Biochemist: The target is a bacterial TetR family transcriptional regulator: MGVLADTARTRLQQAAVDLFGERGFDSTTAAEIAARAGVTERTFFRHFADKREVLFDGQAVLLEALLAAIDDIPPDAPPLGTLFRAFRSVCPLLDANRPFSEPRQAVISATPALQERELAKTAALAAALAQALRARGVPDDRAAFAAQIGMAVFAHVTVDWLEKSEPGLTDRLDRAEQDLKTLL

The starting nanobody, numbered sequentially rather than by an antibody scheme, is: QVQLVESGGGSVQAGGSLRLSCAASGSGFVIFRMGWYRQAPGKQRELVAAISYAGTTKYADFVKGRFTISRDNAKNTVYLQMNSLKPEDTAVYYCKAKGVNINDPRRISDYWGQGTQVTVSS

Backbone model:
């Protein structure tokens, strides 16, 4: 278990995953999350628009990190390989957030409405990555295919990694990329 | 709090070599990109080289194969091997790290070292 920073935001996130696991997502209110975290309901809403958003807060930073990693790669590199290099570069961010991500994933897996939102967020990330590839000169269809395939693999690998201790995320990404090559 | 400490600077004659080192220390941060910038007197700070956690490298055009960046992820340390140095390489070299403060994980931040002087004489 890693050590989470002790801020109102992180206390709210931890309280939410704990309560969602104990009582279910639908049965948990923002007021209850705030009380568990030792803050007011007003403080909750200062940080999050609703109780769902506690579980989906990290995507903007992940996307920003991925886009920065893509910008470092030569523009003539193959599109799918570019995405895998970017995924590997953000592994330390995912590793640091693992103590929250594990219980978060368990709650999402148990809650159909959250699964639907997770899929929508994954699709939005794929669309943003496709746009980044197009900006580098990749034709539209190839950019969309690479982004959809890359994000599907990244999401699958991440979920599997959160369920098992070994191997590490970088090794899983390397194996997944090799497996894709054998499917072609 | 992250601290970046550069070392390895100094004076060398044209054609010589130097190896710069920058160690990131402290707690409460996650670093996914490190690099070197330089600033000569009266000029703007410019990228020299950068390297991601995964080992992806980027070099400024003026490097032309003379410099090599590398990193040791276990030590949060980045190195710049500088060969075939020219007088125009004279500058203060700054280490930069891009990362996330665990206490404010919604924002990517840049962290800078204090700089190390490199002087290349004719």
């Amino acid at each position: 278990m890693g050590v989470l920073a002790d801020t109102a935001r992180t206390r709210l996130q931890q309280a939410a995953v704990d309560l969602f696991g104990e009582r279910g997502f639908d049965s948990t209110t923002a007021a209850e999350i705030a009380a568990r975290a030792g803050v007011t309901e007003r403080t909750f809403f200062r940080h999050f628009a609703d109780k769902r958003e506690v579980l989906f807060d990290g995507q903007a930073v992940l996307l920003e990190a991925l886009l920065a990693a893509i910008d470092d790669i030569p523009p003539d590199a193959p599109p799918l390989g570019t995405l895998f290099r970017a995924f590997r570069s953000v592994c330390p961010l995912l590793d640091a957030n693992r103590p929250f991500s594990e219980p978060r994933q368990a709650v999402i897996s148990a809650t159909p409405a959250l699964q639907e939102r997770e899929l929508a967020k994954t699709a939005a990330l794929a669309a943003a990555l496709a746009q980044a590839l197009r900006a580098r000169g990749v034709p539209d269809d190839r950019a969309a295919f690479a982004a959809q395939i890359g994000m599907a693999v990244f999401a699958h690998v991440t979920v599997d990694w959160l369920e098992k201790s070994e191997p590490g995320l970088t090794d899983r990404l390397d194996r997944a990329e090799q497996d894709l090559k054998t499917l072609l | 709090q992250v601290q970046l400490v550069e070392s390895g600077g100094g004076s060398v004659q044209a054609g010589g070599s130097l190896r710069l080192s920058c160690a990131a220390s402290g707690s409460g941060f996650v670093i996914f990109r490190m690099g070197w910038y330089r600033q000569a007197p009266g000029k703007q700070r410019e990228l020299v080289a950068a390297i991601s956690y995964a080992g992806t490298t980027k070099y400024a055009d003026f490097v032309k194969g003379r410099f090599t960046i590398s990193r040791d992820n276990a030590k949060n340390t980045v190195y710049l091997q500088m060969n075939s140095l020219k007088p125009e390489d004279t500058a203060v070299y700054y280490c930069k790290a891009k990362g996330v403060n665990i206490n404010d994980p919604r924002r990517i931040s840049d962290y800078w070292g204090q700089g190390t002087q490199v002087t290349v004489s004719s």

Structural biologist: Every structure and binding outcome we discuss is a computational prediction, not a measurement.

Biochemist: The opening round is Asn103→Arg in the binder's CDR3, where the asparagine rests against the target's Ala5. Would you estimate that it improves, impairs or maintains binding?

Structural biologist: It likely impairs it, so the starting design remains the incumbent. The variant has no reliable modelled placement on the target, which leaves no contacts to explain the loss.

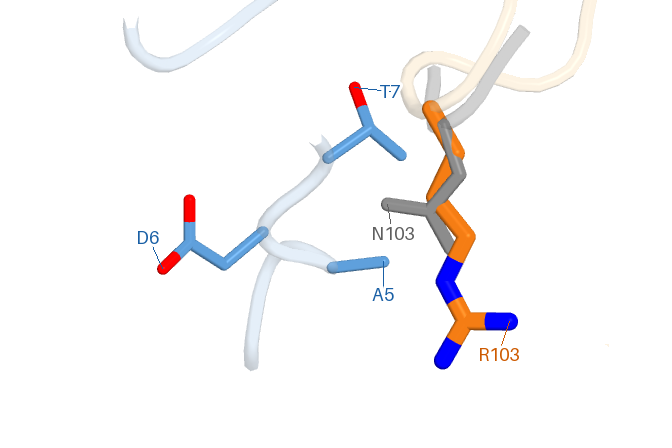
Asn103→Arg near the target's Ala5, Asp6 and Thr7, with the old side chain gray, the new one orange and target residues blue. Each close-up shows one of several predicted models, with close polar atoms joined by dashes; the text goes by what most predictions agree on, which may be fewer bonds.

Biochemist: Arg107→Lys changes a CDR3 residue that only grazes the target's Val61. How would you summarise the consequence?

Structural biologist: Predicted binding is essentially unaltered, and the incumbent stays. Lysine grazes Val61 too. Exchanging one long, positive side chain for another probably matters little at so marginal a contact.

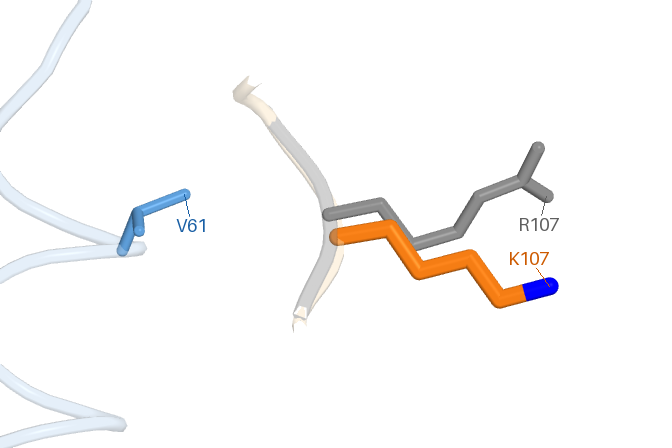
Arg107→Lys beside the target's Val61.

Biochemist: In CDR1, Arg33 lies against the target's helical Asp72 and forms a salt bridge with it. Is Arg33→Asn a gain-of-affinity substitution?

Structural biologist: No, it sharply reduces predicted affinity, and we keep arginine. The variant cannot be placed with confidence, so I can only infer the cause: asparagine is shorter and neutral, and cannot replace that charge pairing.

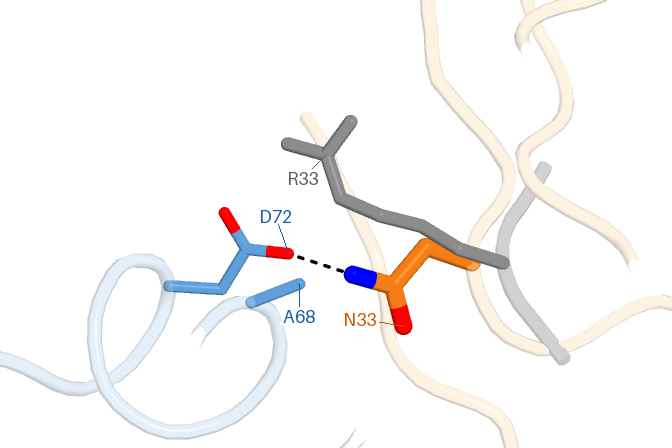
Arg33→Asn with the target's Ala68 and Asp72.

Biochemist: Lys58, in CDR2, sits just within reach of the target's Asp71 and Asp72. How does Lys58→Tyr alter the interaction?

Structural biologist: The predicted interaction is greatly diminished, so lysine stays. Again, no trustworthy binding arrangement emerges. A positive charge may be useful near those acidic residues even without close contact, or the rigid ring may fit poorly.

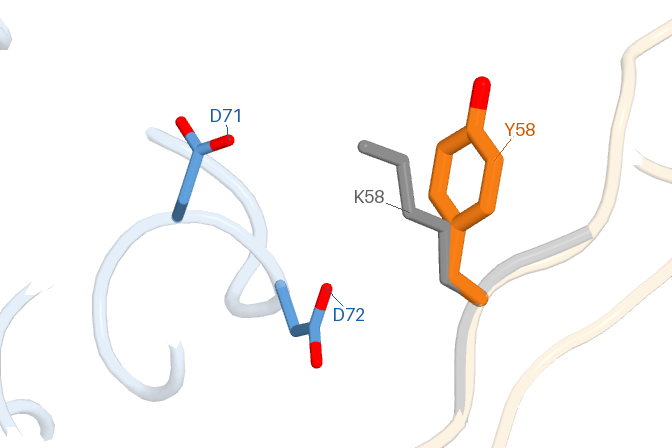
Lys58→Tyr, with the variant laid onto the earlier design's pose, near the target's Asp71 and Asp72.

Biochemist: Also in CDR2, Thr56 lightly brushes the target's Asp72, Ile73 and Arg85. What is your estimate for Thr56→Asp?

Structural biologist: Binding likely improves by a large margin, and this becomes the incumbent. The aspartate settles against Ile73, in a target loop, and against the helical Arg85, with which it forms a salt bridge. A short acidic side chain seems to turn a loose contact into a well-placed charge pair, despite Asp72 nearby.

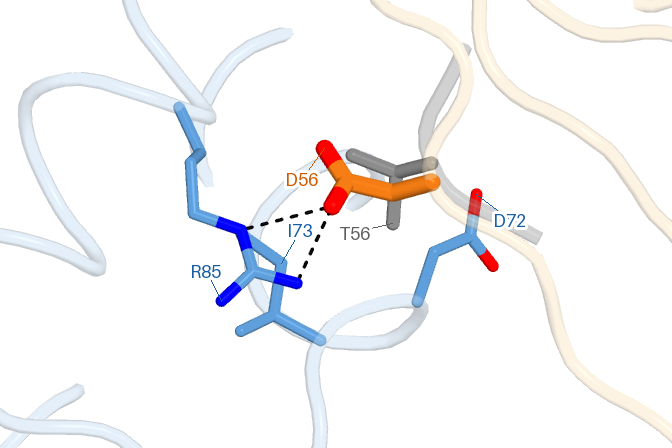
Thr56→Asp among the target's Asp72, Ile73 and Arg85.

Biochemist: Asn103→Arg returns, now with Asp56 in place. Here the asparagine only skims the target's Ala5. What is the consequence for binding?

Structural biologist: Predicted binding is about the same, so the substitution is not adopted. This time arginine makes a salt bridge with the target's Asp6, without a net benefit. Its effect seems to depend on the rest of the binder, but it helps in neither setting.

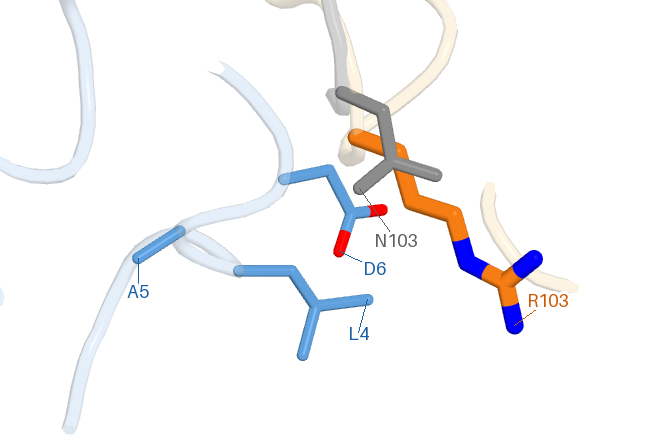
Asn103→Arg near the target's Leu4, Ala5 and Asp6.

Biochemist: Arg106 in CDR3 presses against the target's Arg9, bringing like charges together. Does Arg106→Trp gain affinity?

Structural biologist: No, predicted affinity is essentially unchanged, and the incumbent stands. Tryptophan lies against the target's Gln13, Gly58 and Phe100, and hydrogen-bonds to Gln13. Removing the charge conflict looks attractive, but perhaps it costs little to begin with, or the new contacts merely replace the old.

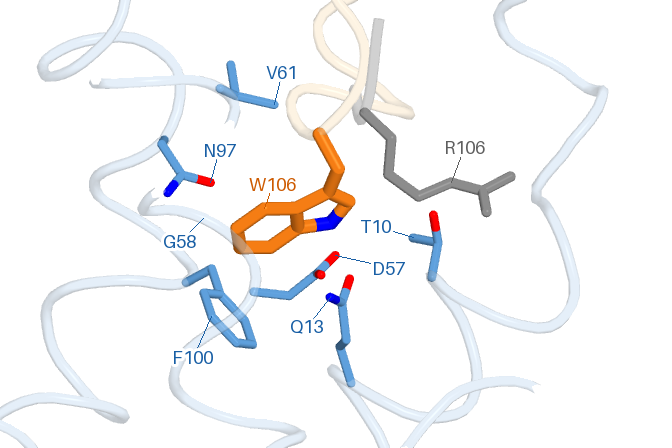
Arg106→Trp with nearby target residues including Gln13, Gly58 and Phe100.

Biochemist: Ser109, further along CDR3, has no consistent contact with the target. What does Ser109→Tyr do to the interaction?

Structural biologist: It leaves the modelled interaction about as it is, so serine stays. Tyrosine finds no lasting partner either, which probably explains the indifference. Elsewhere the binder's Val30 picks up contact with the target's Ala96, to no evident advantage.

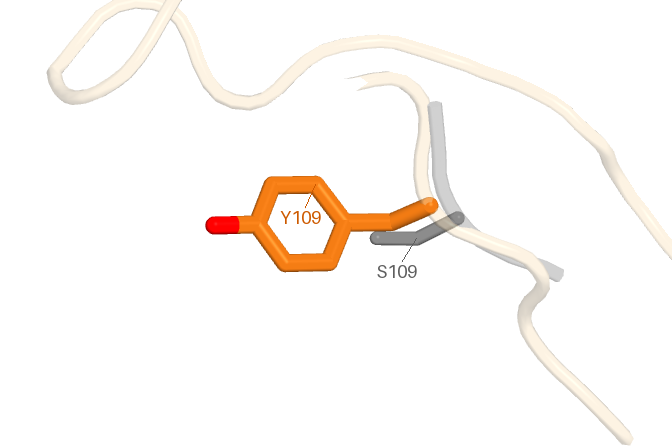
Ser109→Tyr, with no target residue close enough to be drawn.

Biochemist: Phe32 in CDR1 sits against Ala65 on a target helix. Would Phe32→Met improve, impair or maintain binding?

Structural biologist: It likely maintains it, and we stay with phenylalanine. Methionine contacts the target's Pro92 instead of Ala65, while the binder's Pro105 gains contact with the target's Asn97. A large, flexible, nonpolar side chain seems able to find an equivalent resting place.

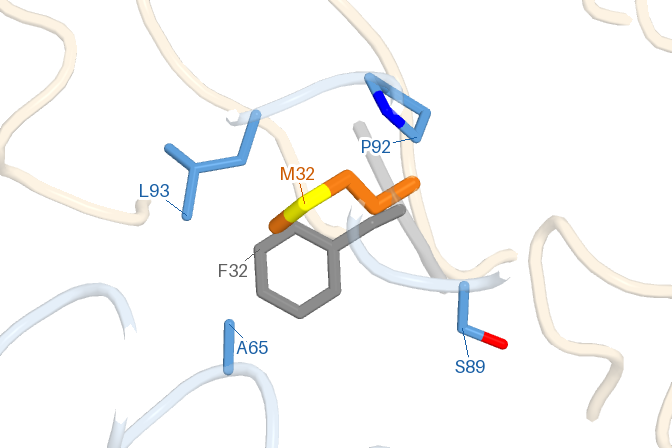
Phe32→Met among the target's Ala65, Ser89, Pro92 and Leu93.

Biochemist: Arg106→Tyr also replaces the arginine that leans on the target's like-charged Arg9. How would you sum it up?

Structural biologist: Predicted binding is effectively unaltered, as is the incumbent. Tyrosine touches the target's Arg9, Gln13 and Asp57, with a hydrogen bond to Gln13. Both aromatic replacements make that bond without pulling ahead, which suggests a position tolerant of different large side chains.

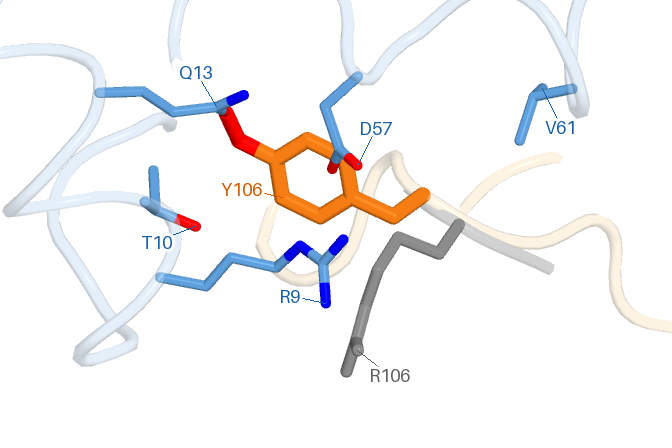
Arg106→Tyr with nearby target residues including Arg9, Gln13 and Asp57.

Biochemist: Pro105 in CDR3 makes only glancing contact with the target's Val61. Does Pro105→Lys raise affinity?

Structural biologist: No, computed affinity stays about level, so it is not carried forward. Lysine hydrogen-bonds to the target's Asn97, and the backbone of the binder's Asn103 gains a hydrogen bond to the target's Thr10. Such bonds may do little more than replace those the same groups make with water.

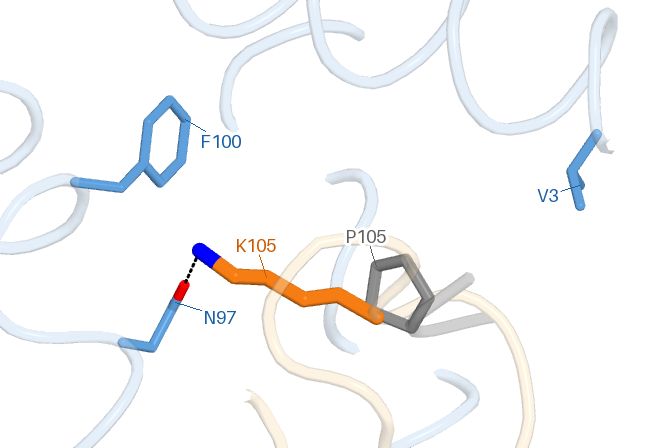
Pro105→Lys near the target's Val3, Asn97 and Phe100.

Biochemist: Ile102, in the same loop, holds no stable contact with the target. How does Ile102→Val affect the interaction?

Structural biologist: The predicted interaction is much the same, and isoleucine stays. Valine just brushes the target's Val3 and Ala5, probably too lightly for this small change in size to matter.

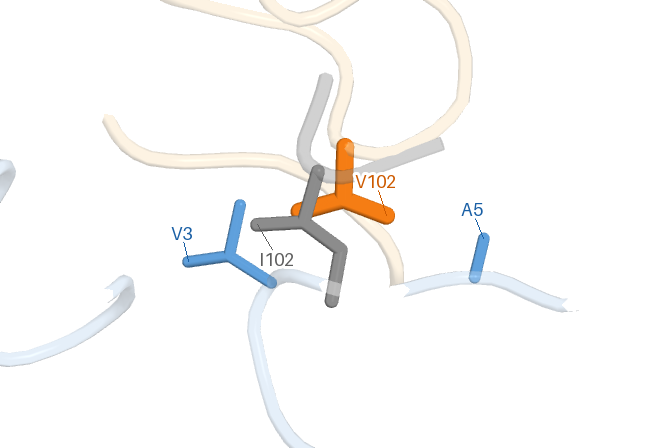
Ile102→Val near the target's Val3 and Ala5.

Biochemist: Pro105→Phe revisits the proline at the fringe of the target's Val61. What do you estimate?

Structural biologist: It likely improves binding, and it joins Asp56 in the new incumbent. The ring lies against Ala96 and Asn97 on a target helix. Lysine also removes the proline and reaches Asn97 without a gain, so I infer that the benefit comes from covering this patch with a broad, nonpolar surface.

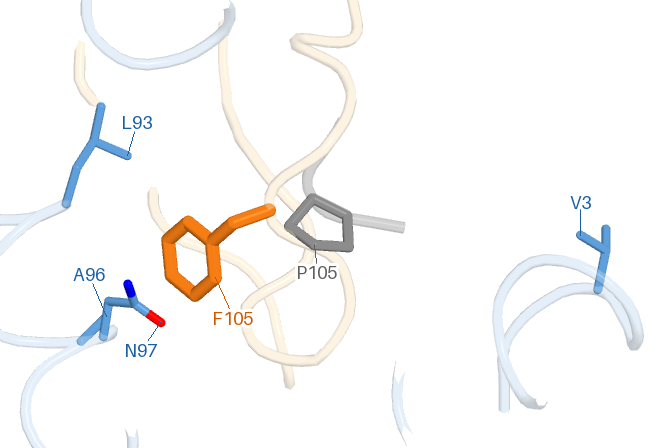
Pro105→Phe with the target's Val3, Leu93, Ala96 and Asn97.

Biochemist: In this incumbent, the binder's Phe32 touches both Ala65 and Leu93 of the target. What follows from Phe32→Pro?

Structural biologist: Predicted binding is greatly reduced, so phenylalanine stays. Proline keeps the Leu93 contact but loses Ala65. It probably fills too little space between the helices, and its constrained backbone, with no amide hydrogen, may also disturb CDR1.

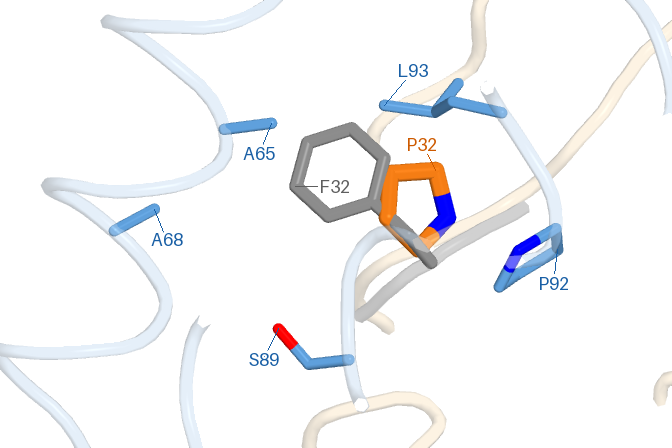
Phe32→Pro with nearby target residues including Ala65, Pro92 and Leu93.

Biochemist: Ala54 in CDR2 nestles against the target's helical Arg88 and Ser89. Is Ala54→Arg a gain for affinity?

Structural biologist: No, predicted affinity falls steeply, and we keep alanine. Arginine forms a salt bridge with the target's Asp174, but sits against the like-charged Arg88 and no longer rests on Ser89. The binder's Tyr53 also loses Ser89, and its Asp56 loses the target's Ile73. Bulk and repulsion probably unsettle CDR2 by more than the new bridge repays.

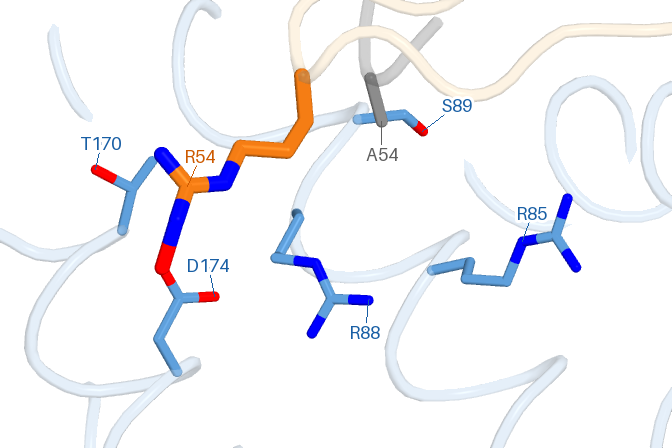
Ala54→Arg with nearby target residues including Arg88, Ser89 and Asp174.

Biochemist: Phe32→Val puts a branched, nonpolar side chain where the ring spans the target's Ala65 and Leu93. How does the interaction change?

Structural biologist: The modelled interaction is diminished, and the incumbent holds. Valine retains only Leu93. Methionine also gives up Ala65, in an earlier design, but reaches the target's Pro92 and holds level. Valine seems too short to compensate like that.

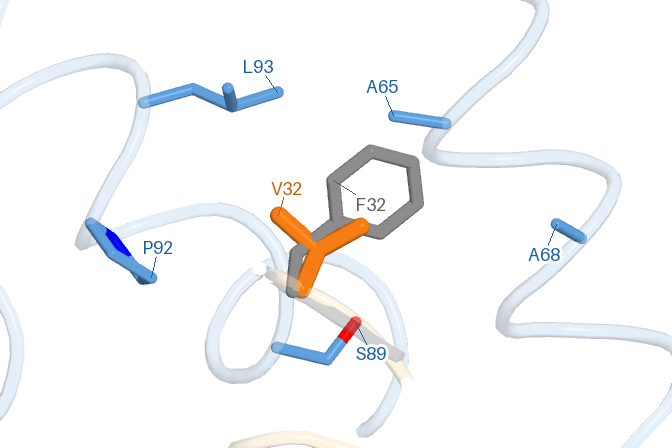
Phe32→Val with nearby target residues including Ala65, Pro92 and Leu93.

Biochemist: Phe32→Thr replaces that same ring, between the target's Ala65 and Leu93, with a small polar group. Does it improve, impair or maintain binding?

Structural biologist: It likely impairs it, so phenylalanine remains. Threonine also keeps Leu93 and loses Ala65. It resembles valine in shape and outcome, which points to lost bulk more than added polarity.

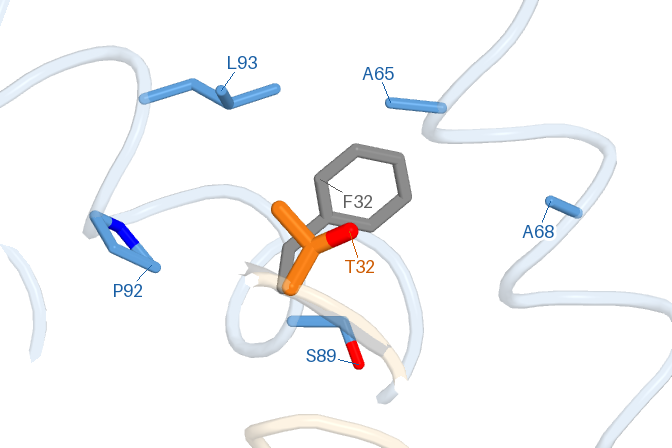
Phe32→Thr with nearby target residues including Ala65, Pro92 and Leu93.

Biochemist: Which design is best overall?

Structural biologist: The one carrying Thr56→Asp + Pro105→Phe. Its predicted binding is far better than the starting design's, though the modelled interface is only moderately confident. Its sequence is: QVQLVESGGGSVQAGGSLRLSCAASGSGFVIFRMGWYRQAPGKQRELVAAISYAGDTKYADFVKGRFTISRDNAKNTVYLQMNSLKPEDTAVYYCKAKGVNINDFRRISDYWGQGTQVTVSS

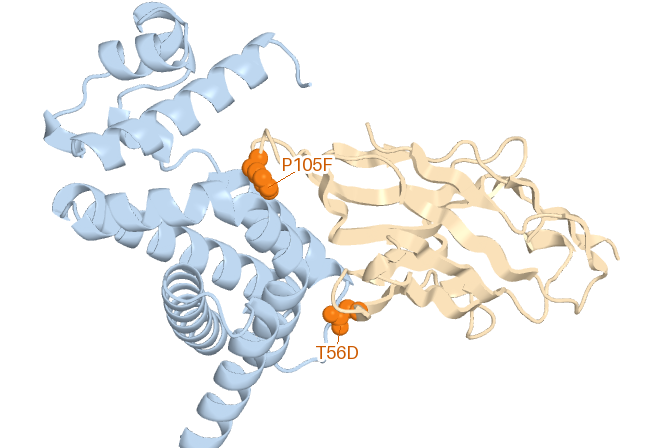
The whole final complex, with the target pale blue, the binder pale orange and the side chains that differ from the start as orange spheres.

Biochemist: What does this target want from a binder?

Structural biologist: The predictions favor matched charges along one mostly helical face. The binder's Asp56 supplies a short acid for the target's Arg85, while Arg33 and Lys58 supply long, positive side chains that, in the final model, pair with the target's Asp72 and Asp71, respectively.

They also favor nonpolar bulk nearby. Binder position 32 does best with something large, such as phenylalanine against the target's Ala65 and Leu93, and position 105 with an aromatic ring over Ala96 and Asn97. Small alanine suits position 54, against the target's Arg88 and Ser89. The binder's Val30, Tyr53 and Val100 add contacts around the target's Pro92 and Leu93, and its Ile108 meets Glu64 and Ala65, though no round tests these.

Biochemist: And what should a designer avoid?

Structural biologist: The predictions argue against giving up the positive side chains at binder positions 33 and 58, shrinking position 32, or crowding the target's Arg88 with another arginine. The substitutions tried at 102, 103, 106, 107 and 109 bring no predicted gain, even when they add a hydrogen bond or salt bridge. New contacts appear most useful when they suit the local charge and shape and leave the neighbouring contacts intact.